# Minibinder substitutions against a polyketide cyclase/dehydrase-like protein

The target is a polyketide cyclase/dehydrase and lipid transport-like protein from Actinomycetes, possibly a single domain of it. Its site combines largely hydrophobic helices with an arginine-rich strand and neighboring loops. The binder is a helical protein of 92 residues.

Target sequence: MKQKAVISEAVPGRTEPPPDGYTASATVHVDAPADLVYDIVSNVIGYPEWVAETIRCTWRGTDTEPRVGARFKGTNKYRWRRWTTKCMVTTAEQGRHFEFSVDPVLIAKLWRREPFALWGYRIVPTANGTEVTEYTRRLEPRLATLWMNRILLGIGDRDVHNQHNIDKSVVSLKTYAESRAAA

Starting binder sequence: DDEEDRKKAEKLADLFLKVLREEFKDDPDALKEFKKFEKKVKEFLEAQKNGGSDEEIQELMEEVQVLFLAMEKNFPDLFKDFMKAIHKAMNQ

Folding the sequences together gives this model.
């Protein structure tokens, strides 16, 4: 029996970005309060517990809390490859919206001031819990950078790969959040 | 299987490096920059294979990215030719 009921609530064919420009997204219903869900998704150091590819996540510098401008780094693993990403919180609206940016390669910042990508969570209270959308929006346009990532990370289509990871992570988030709500 | 996937990734990286070398080989300064990039890519892949620290992996990846972008900046016409060649080679 296929148990993608949480993911099946997403529109079939959601490999396309939504009209608001998401590169990948998925929505899940969580039987937990919106503030609890927000506390989980904003606690970046806890990401290894439920985020598909993240194996370590730590605050950077003097940052210790998920407020706008706080910086963190994640170590990701796909099969046998590891890499780190440096991130900064861009939105921290308690119980509603948490978002962070992924830094570009440092030299590219001289030509481009936008991040490589945005990642985030939109949270909507419902009568019986919370609807959570995880999304990413890739802002890096250069094919050269995308090809280099393909060679170094072994990921053929990064946008498709990210969609699969988001699909997995929203299911894990549901399980993780519901177990904490029951405690 | 992870070993098969690793071998396929190494073969793909070798093809990428071969196509890049072919476009850069006839300009001595460009070839010199390519060799720096090639060496750093191989160091990055070796660190992945041998379980290097997160810090080592991060530093190597940043150095690879810096060298790649430097080739684009310093040899823009050769780099454009490379991008056409690699796109054709890897999408066929």
């Amino acid at each position: 029996m296929k148990q993608k009921a949480v993911i099946s609530e997403a529109v079939p064919g959601r490999t396309e970005p939504p009209p608001d420009g998401y590169t990948a997204s998925a929505t899940v219903h969580v039987d937990a309060p919106a503030d609890l869900v927000y506390d989980i998704v904003s606690n970046v150091i806890g990401y290894p517990e439920w985020v598909a590819e993240t194996i370590r996540c730590t605050w950077r510098g003097t940052d210790t809390e998920p407020r706008v401008g706080a910086r963190f780094k994640g170590t990701n693993k796909y099969r046998w490859r590891r890499w780190t990403t440096k991130c900064m919180v861009t939105t921290a609206e308690q119980g509603r919206h948490f978002e962070f940016s992924v830094d570009p390669v440092l030299i590219a910042k001289l030509w481009r001031r936008e991040p490589f990508a945005l990642w985030g969570y939109r949270i909507v209270p419902t009568a019986n819990g919370t609807e959570v959308t995880e999304y990413t929006r890739r802002l890096e346009p250069r094919l050269a950078t995308l090809w280099m990532n393909r060679i170094l990370l072994g990921i053929g289509d990064r946008d498709v790969h990210n969609q699969h990871n988001i699909d997995k992570s929203v299911v894990s988030l549901k399980t993780y959040a519901e177990s904490r709500a029951a405690a | 299987d992870d070993e098969e996937d690793r071998k396929k990734a190494e073969k793909l990286a070798d093809l990428f490096l071969k196509v890049l070398r072919e476009e850069f080989k006839d300009d001595p300064d460009a070839l010199k920059e390519f060799k720096k990039f090639e060496k750093k890519v191989k160091e990055f892949l070796e660190a992945q294979k041998n379980g290097g620290s997160d810090e080592e992996i991060q530093e190597l990846m940043e150095e690879v990215q810096v060298l790649f972008l430097a080739m684009e900046k310093n040899f823009p016409d050769l780099f454009k030719d490379f991008m056409k060649a690699i796109h054709k080679a890897m999408n066929q």

All structures and binding outcomes here are computed predictions, not measurements. Each design is built on and compared with the template, the best binder so far, which is initially the starting sequence.

## 1. Binder positions 5 and 16

D5->E + F16->M is predicted to be harmful. In helix 1, E5 keeps the salt bridge to target R79 but loses the hydrogen bond to target W80. The flexible M16 meets target I151, as the phenyl ring did. Either substitution could be responsible, and the template stays.

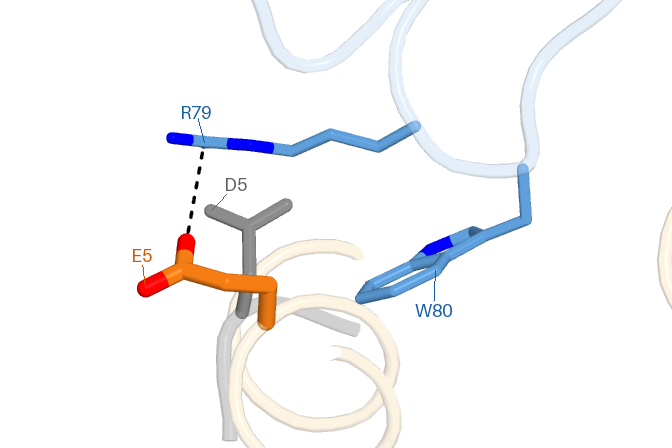
D5->E beside target R79 and W80, with the old side chain gray, the new one orange and target residues blue. Only one of the repeated predictions is pictured each time, with dashes for its possible hydrogen bonds; the text counts only contacts that most of the models share.

## 2. Binder positions 6, 65 and 87

R6->Y + Q65->V + H87->E is predicted to be tolerated, with affinity about unchanged. Y6 preserves the contact with target W80. In helix 3, V65 trades target V105 and M148 for L106, while E87 in helix 4 gains a hydrogen bond to target W147. These exchanges may balance out, and none is kept.

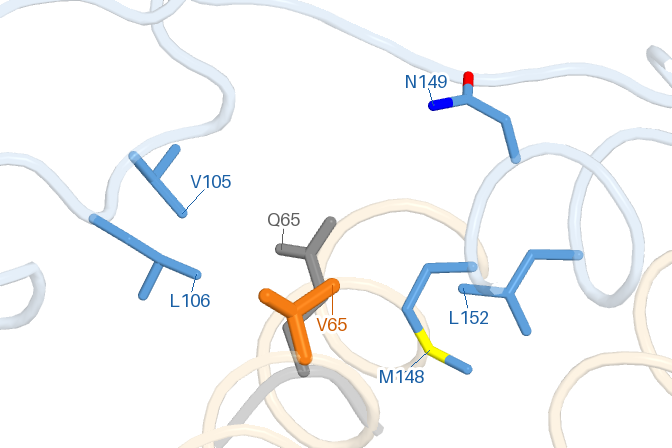
Q65->V with target V105, L106, M148, N149 and L152.

## 3. Binder positions 48, 72 and 86

With Q48->N + E72->K + I86->F, predicted affinity is lower. The shorter N48 in helix 2 still hydrogen-bonds to the backbone of target R82 but no longer rests against W80 or R82. Charge reversal at 72 removes a salt bridge to target R142, and F86, like I86, has no lasting contact. The binder also shifts, obscuring the cause. The template is retained.

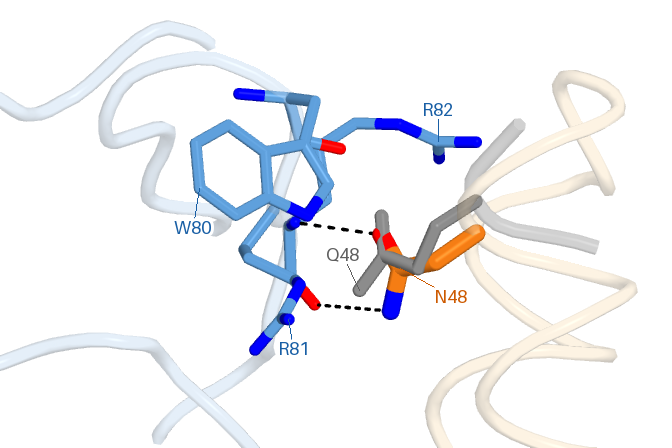
Q48->N with target W80, R81 and R82.

## 4. Binder positions 44 and 55

F44->I + E55->K is predicted to bind worse and is dropped. I44 still meets target L152, with a smaller side chain. E55 only grazed target K73, and K55 makes no stable contact. Nearby, binder D54 loses target T75 and I57 loses target R82, suggesting a loosened start to helix 3.

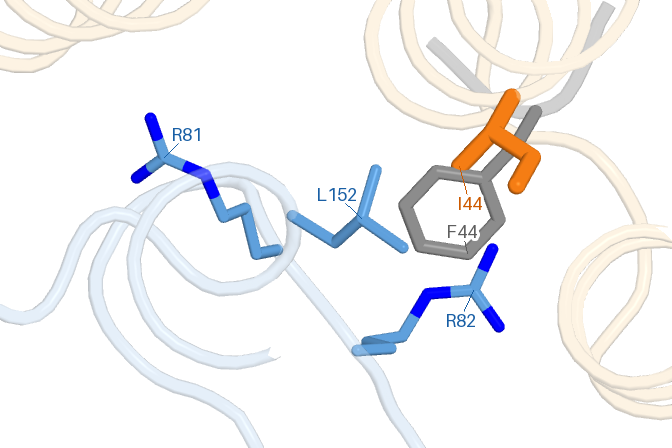
F44->I with target R81, R82 and L152.

## 5. Binder positions 57 and 68

I57->W + F68->M is predicted to be severely damaging, and the binder cannot be placed reliably. In the unchanged template, I57 lies against target R82 and F68 covers target A144 and M148. Tryptophan may be too bulky here, but its effect is not isolated.

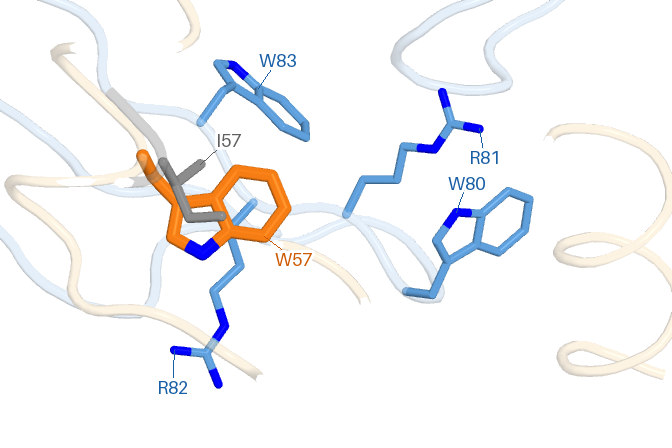
I57->W with target W80, R81, R82 and W83.

## 6. Binder positions 65, 68 and 87

Q65->R + F68->D + H87->E is predicted to be advantageous. D68 gives up the phenylalanine's contact with target A144, keeps M148 and forms a salt bridge with R142, which binder L69 now also meets. R65 leaves target V105 and M148 and merely brushes P104 and N149. Position 87 remains marginal, moving from target W147 to L143. The new charge pair is a plausible, unproven source of the gain. This design becomes the template.

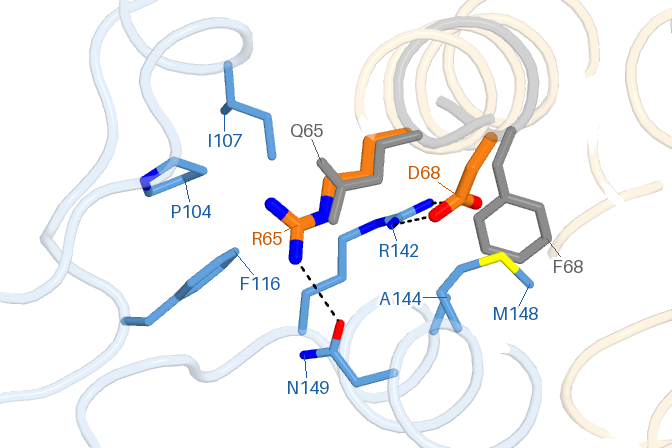
Q65->R + F68->D with target P104, I107, F116, R142, A144, M148 and N149.

## 7. Binder positions 2, 16 and 52

Predicted affinity is much lower for D2->L + F16->M + G52->A. L2 largely withdraws from target R79 and W80, and M16 retains target W147 and I151 but loses M148. A52, in a loop, preserves the backbone hydrogen bond to target R82. Both designs with M16 fare worse, hinting that this patch suits an aromatic ring. The template stands.

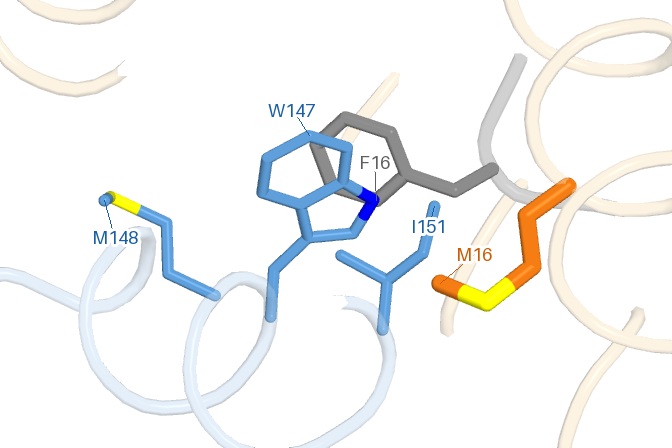
F16->M with target W147, M148 and I151.

## 8. Binder positions 48 and 65

Q48->M + R65->G is predicted to be very harmful, yielding no trustworthy complex, and is discarded. Methionine lacks the amide with which Q48 hydrogen-bonds to the backbone of target R82. R65 had only light contacts, but glycine could destabilize helix 3.

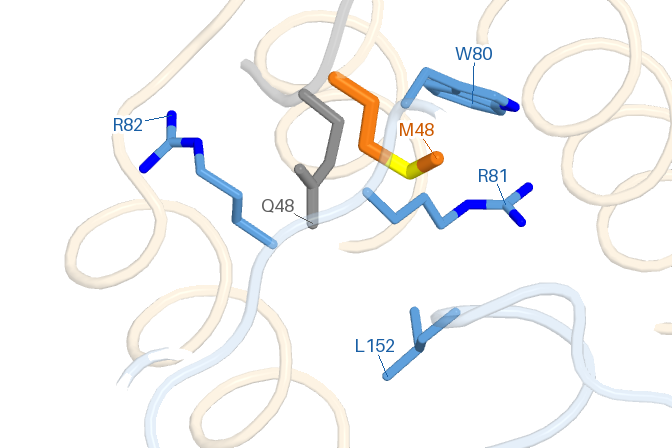
Q48->M, laid onto the template's pose, with target W80, R81, R82 and L152.

## 9. Binder positions 5 and 61

D5->E + M61->F is predicted to be helpful. The longer E5 moves its salt bridge from target R79 to R81, while still touching R79 and hydrogen-bonding to W80. F61 in helix 3 keeps target L152 and L153 but loses W83; a rigid ring may fit these leucines well. Since E5 also appeared in the unfavorable design 1, its value may depend on context. Both substitutions enter the template.

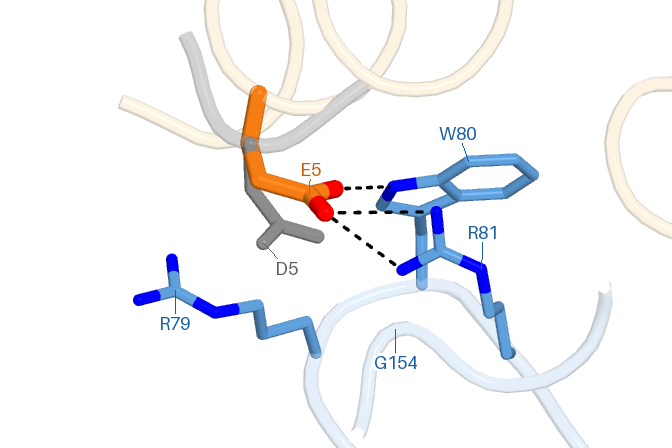
D5->E with target R79, W80, R81 and G154.

## 10. Binder positions 37, 51 and 86

F37->Q + G51->E + I86->F is predicted to bind far worse. The polar Q37 in helix 2 abandons target M148 and only skims W147. E51, like the glycine, scarcely reaches target R82. F86 gains target W147 and I151, but binder M90 loses W147 and F16 loses M148, suggesting a disturbed hydrophobic cluster. Nothing is carried forward.

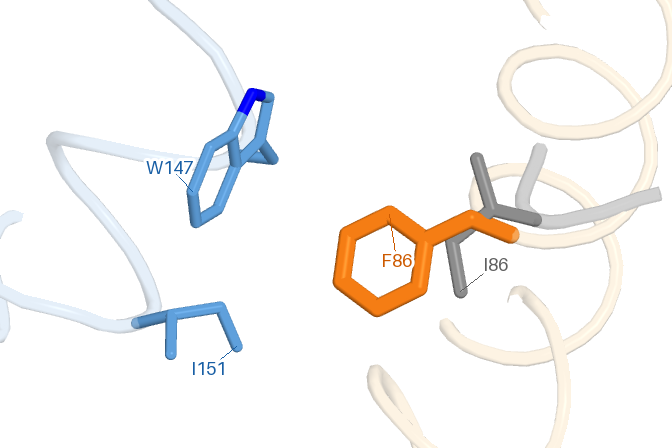
I86->F with target W147 and I151.

## 11. Binder positions 48, 66 and 86

For Q48->N + V66->E + I86->F, predicted affinity is lower. N48 again keeps its hydrogen bond but loses packing against target W80 and R82. E66 exchanges hydrophobic contact with target L110 for a salt bridge to K109, and F86 settles against target W147. The gains apparently fail to offset the losses, which include binder E5's bonds to target W80 and R81. The template remains.

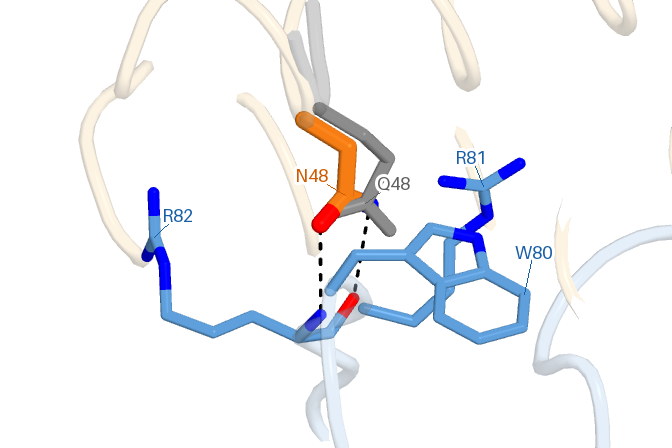
Q48->N with target W80, R81 and R82.

## 12. Binder positions 12, 57 and 90

L12->F + I57->W + M90->I is predicted to be strongly damaging and is set aside. No dependable placement emerges to explain it. In the template, L12 meets target R150 and I151, I57 meets R82, and M90 meets W147. Both designs with W57 end this way, which points to crowding there without proving it.

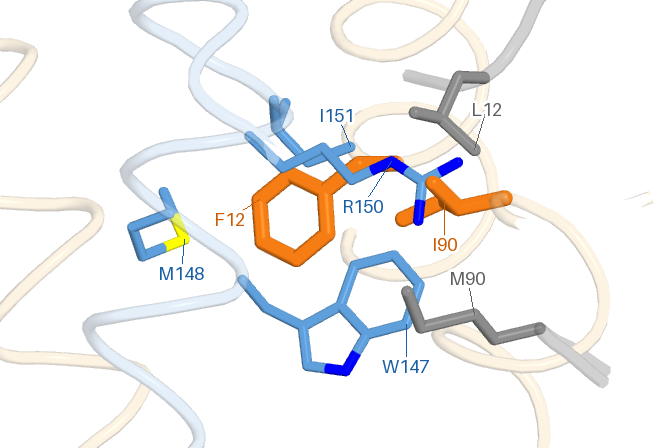
L12->F + M90->I, laid onto the template's pose, with target W147, M148, R150 and I151.

## 13. Binder positions 64 and 65

V64->A + R65->V gives much lower predicted affinity. The small A64 keeps only glancing contact with target L152 and M148. R65 lies against target I107 in this template, whereas V65 just grazes M148. Shortening adjacent side chains probably leaves helix 3 underpacked, and neither change is kept.

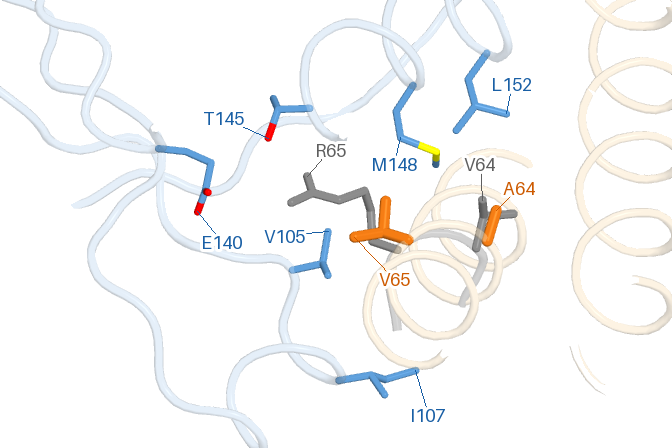
V64->A + R65->V with target V105, I107, E140, T145, M148 and L152.

## 14. Binder positions 65 and 66

R65->V + V66->E is predicted to be highly harmful. V65 moves from target I107 to V105 and M148, and E66 again swaps target L110 for a salt bridge with K109. Binder D68 loses its salt bridge to target R142. Valine at 65 was tolerated in design 2, so any cost likely depends on neighbors such as D68. The template is unchanged.

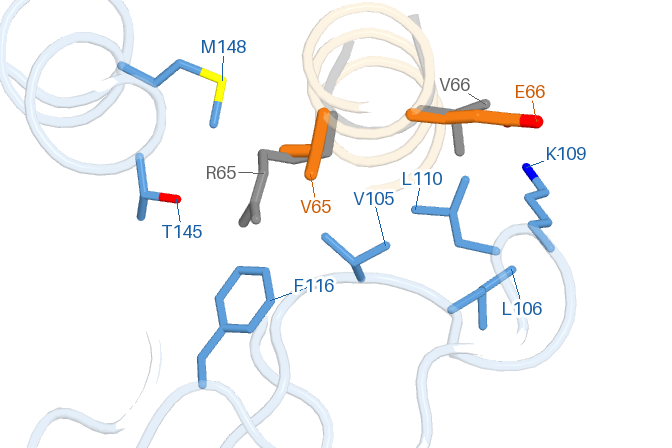
R65->V + V66->E with target V105, L106, K109, L110, F116, T145 and M148.

## 15. Binder positions 48 and 65

Q48->E + R65->Q is predicted to bind much worse and is not adopted. E48 forms a salt bridge with target R81 but loses W80 and R82, consistent with a carboxylate being unable to donate the amide's hydrogen bond. Binder E5 loses its own bridge to R81, perhaps through competition. Q65 leaves target I107 and only brushes V105 and F116.

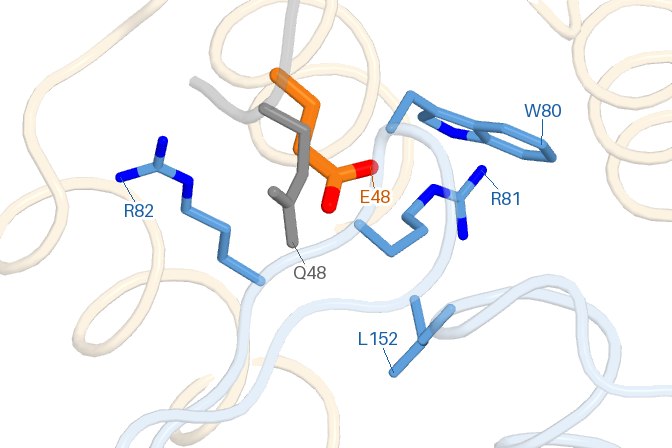
Q48->E with target W80, R81, R82 and L152.

## What the predictions favor

Design 9 is the best overall, carrying D5->E + M61->F + Q65->R + F68->D + H87->E. It is predicted to bind far better than the starting binder, with a confidently modelled interface.

Final binder sequence: DDEEERKKAEKLADLFLKVLREEFKDDPDALKEFKKFEKKVKEFLEAQKNGGSDEEIQELFEEVRVLDLAMEKNFPDLFKDFMKAIEKAMNQ

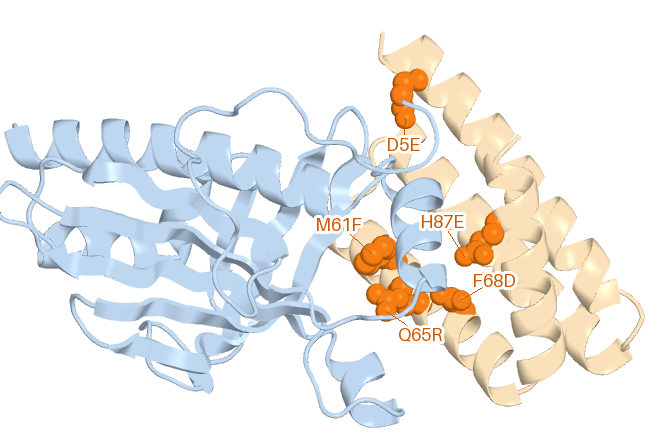
The final complex, with the target pale blue, the binder pale orange and side chains differing from the start as orange spheres.

The predictions favor acidic binder residues facing the target's basic ones: E5 at R81, D54 at R56 and R82, E62 at K86, and D68 and E72 at R142. They also favor glutamine at binder position 48, which spans target W80 to R82 and bonds to the backbone.

The target's helices call for hydrophobic partners. Binder L12, F16, F37 and M90 cover target W147, M148 and I151; F44, F61 and V64 surround target L152; and V66 and L69 meet target L110, I107 and W111. Arginine at 65, against target I107, is favored alongside D68.

Because substitutions always came in groups, the warnings are inferences. The predictions disfavor replacing Q48 or R65 in the final background, tryptophan at 57, phenylalanine at 86, and smaller or more polar side chains at 16, 37, 44 and 64. They also disfavor buying a new salt bridge at the cost of existing packing, as with E48 and E66.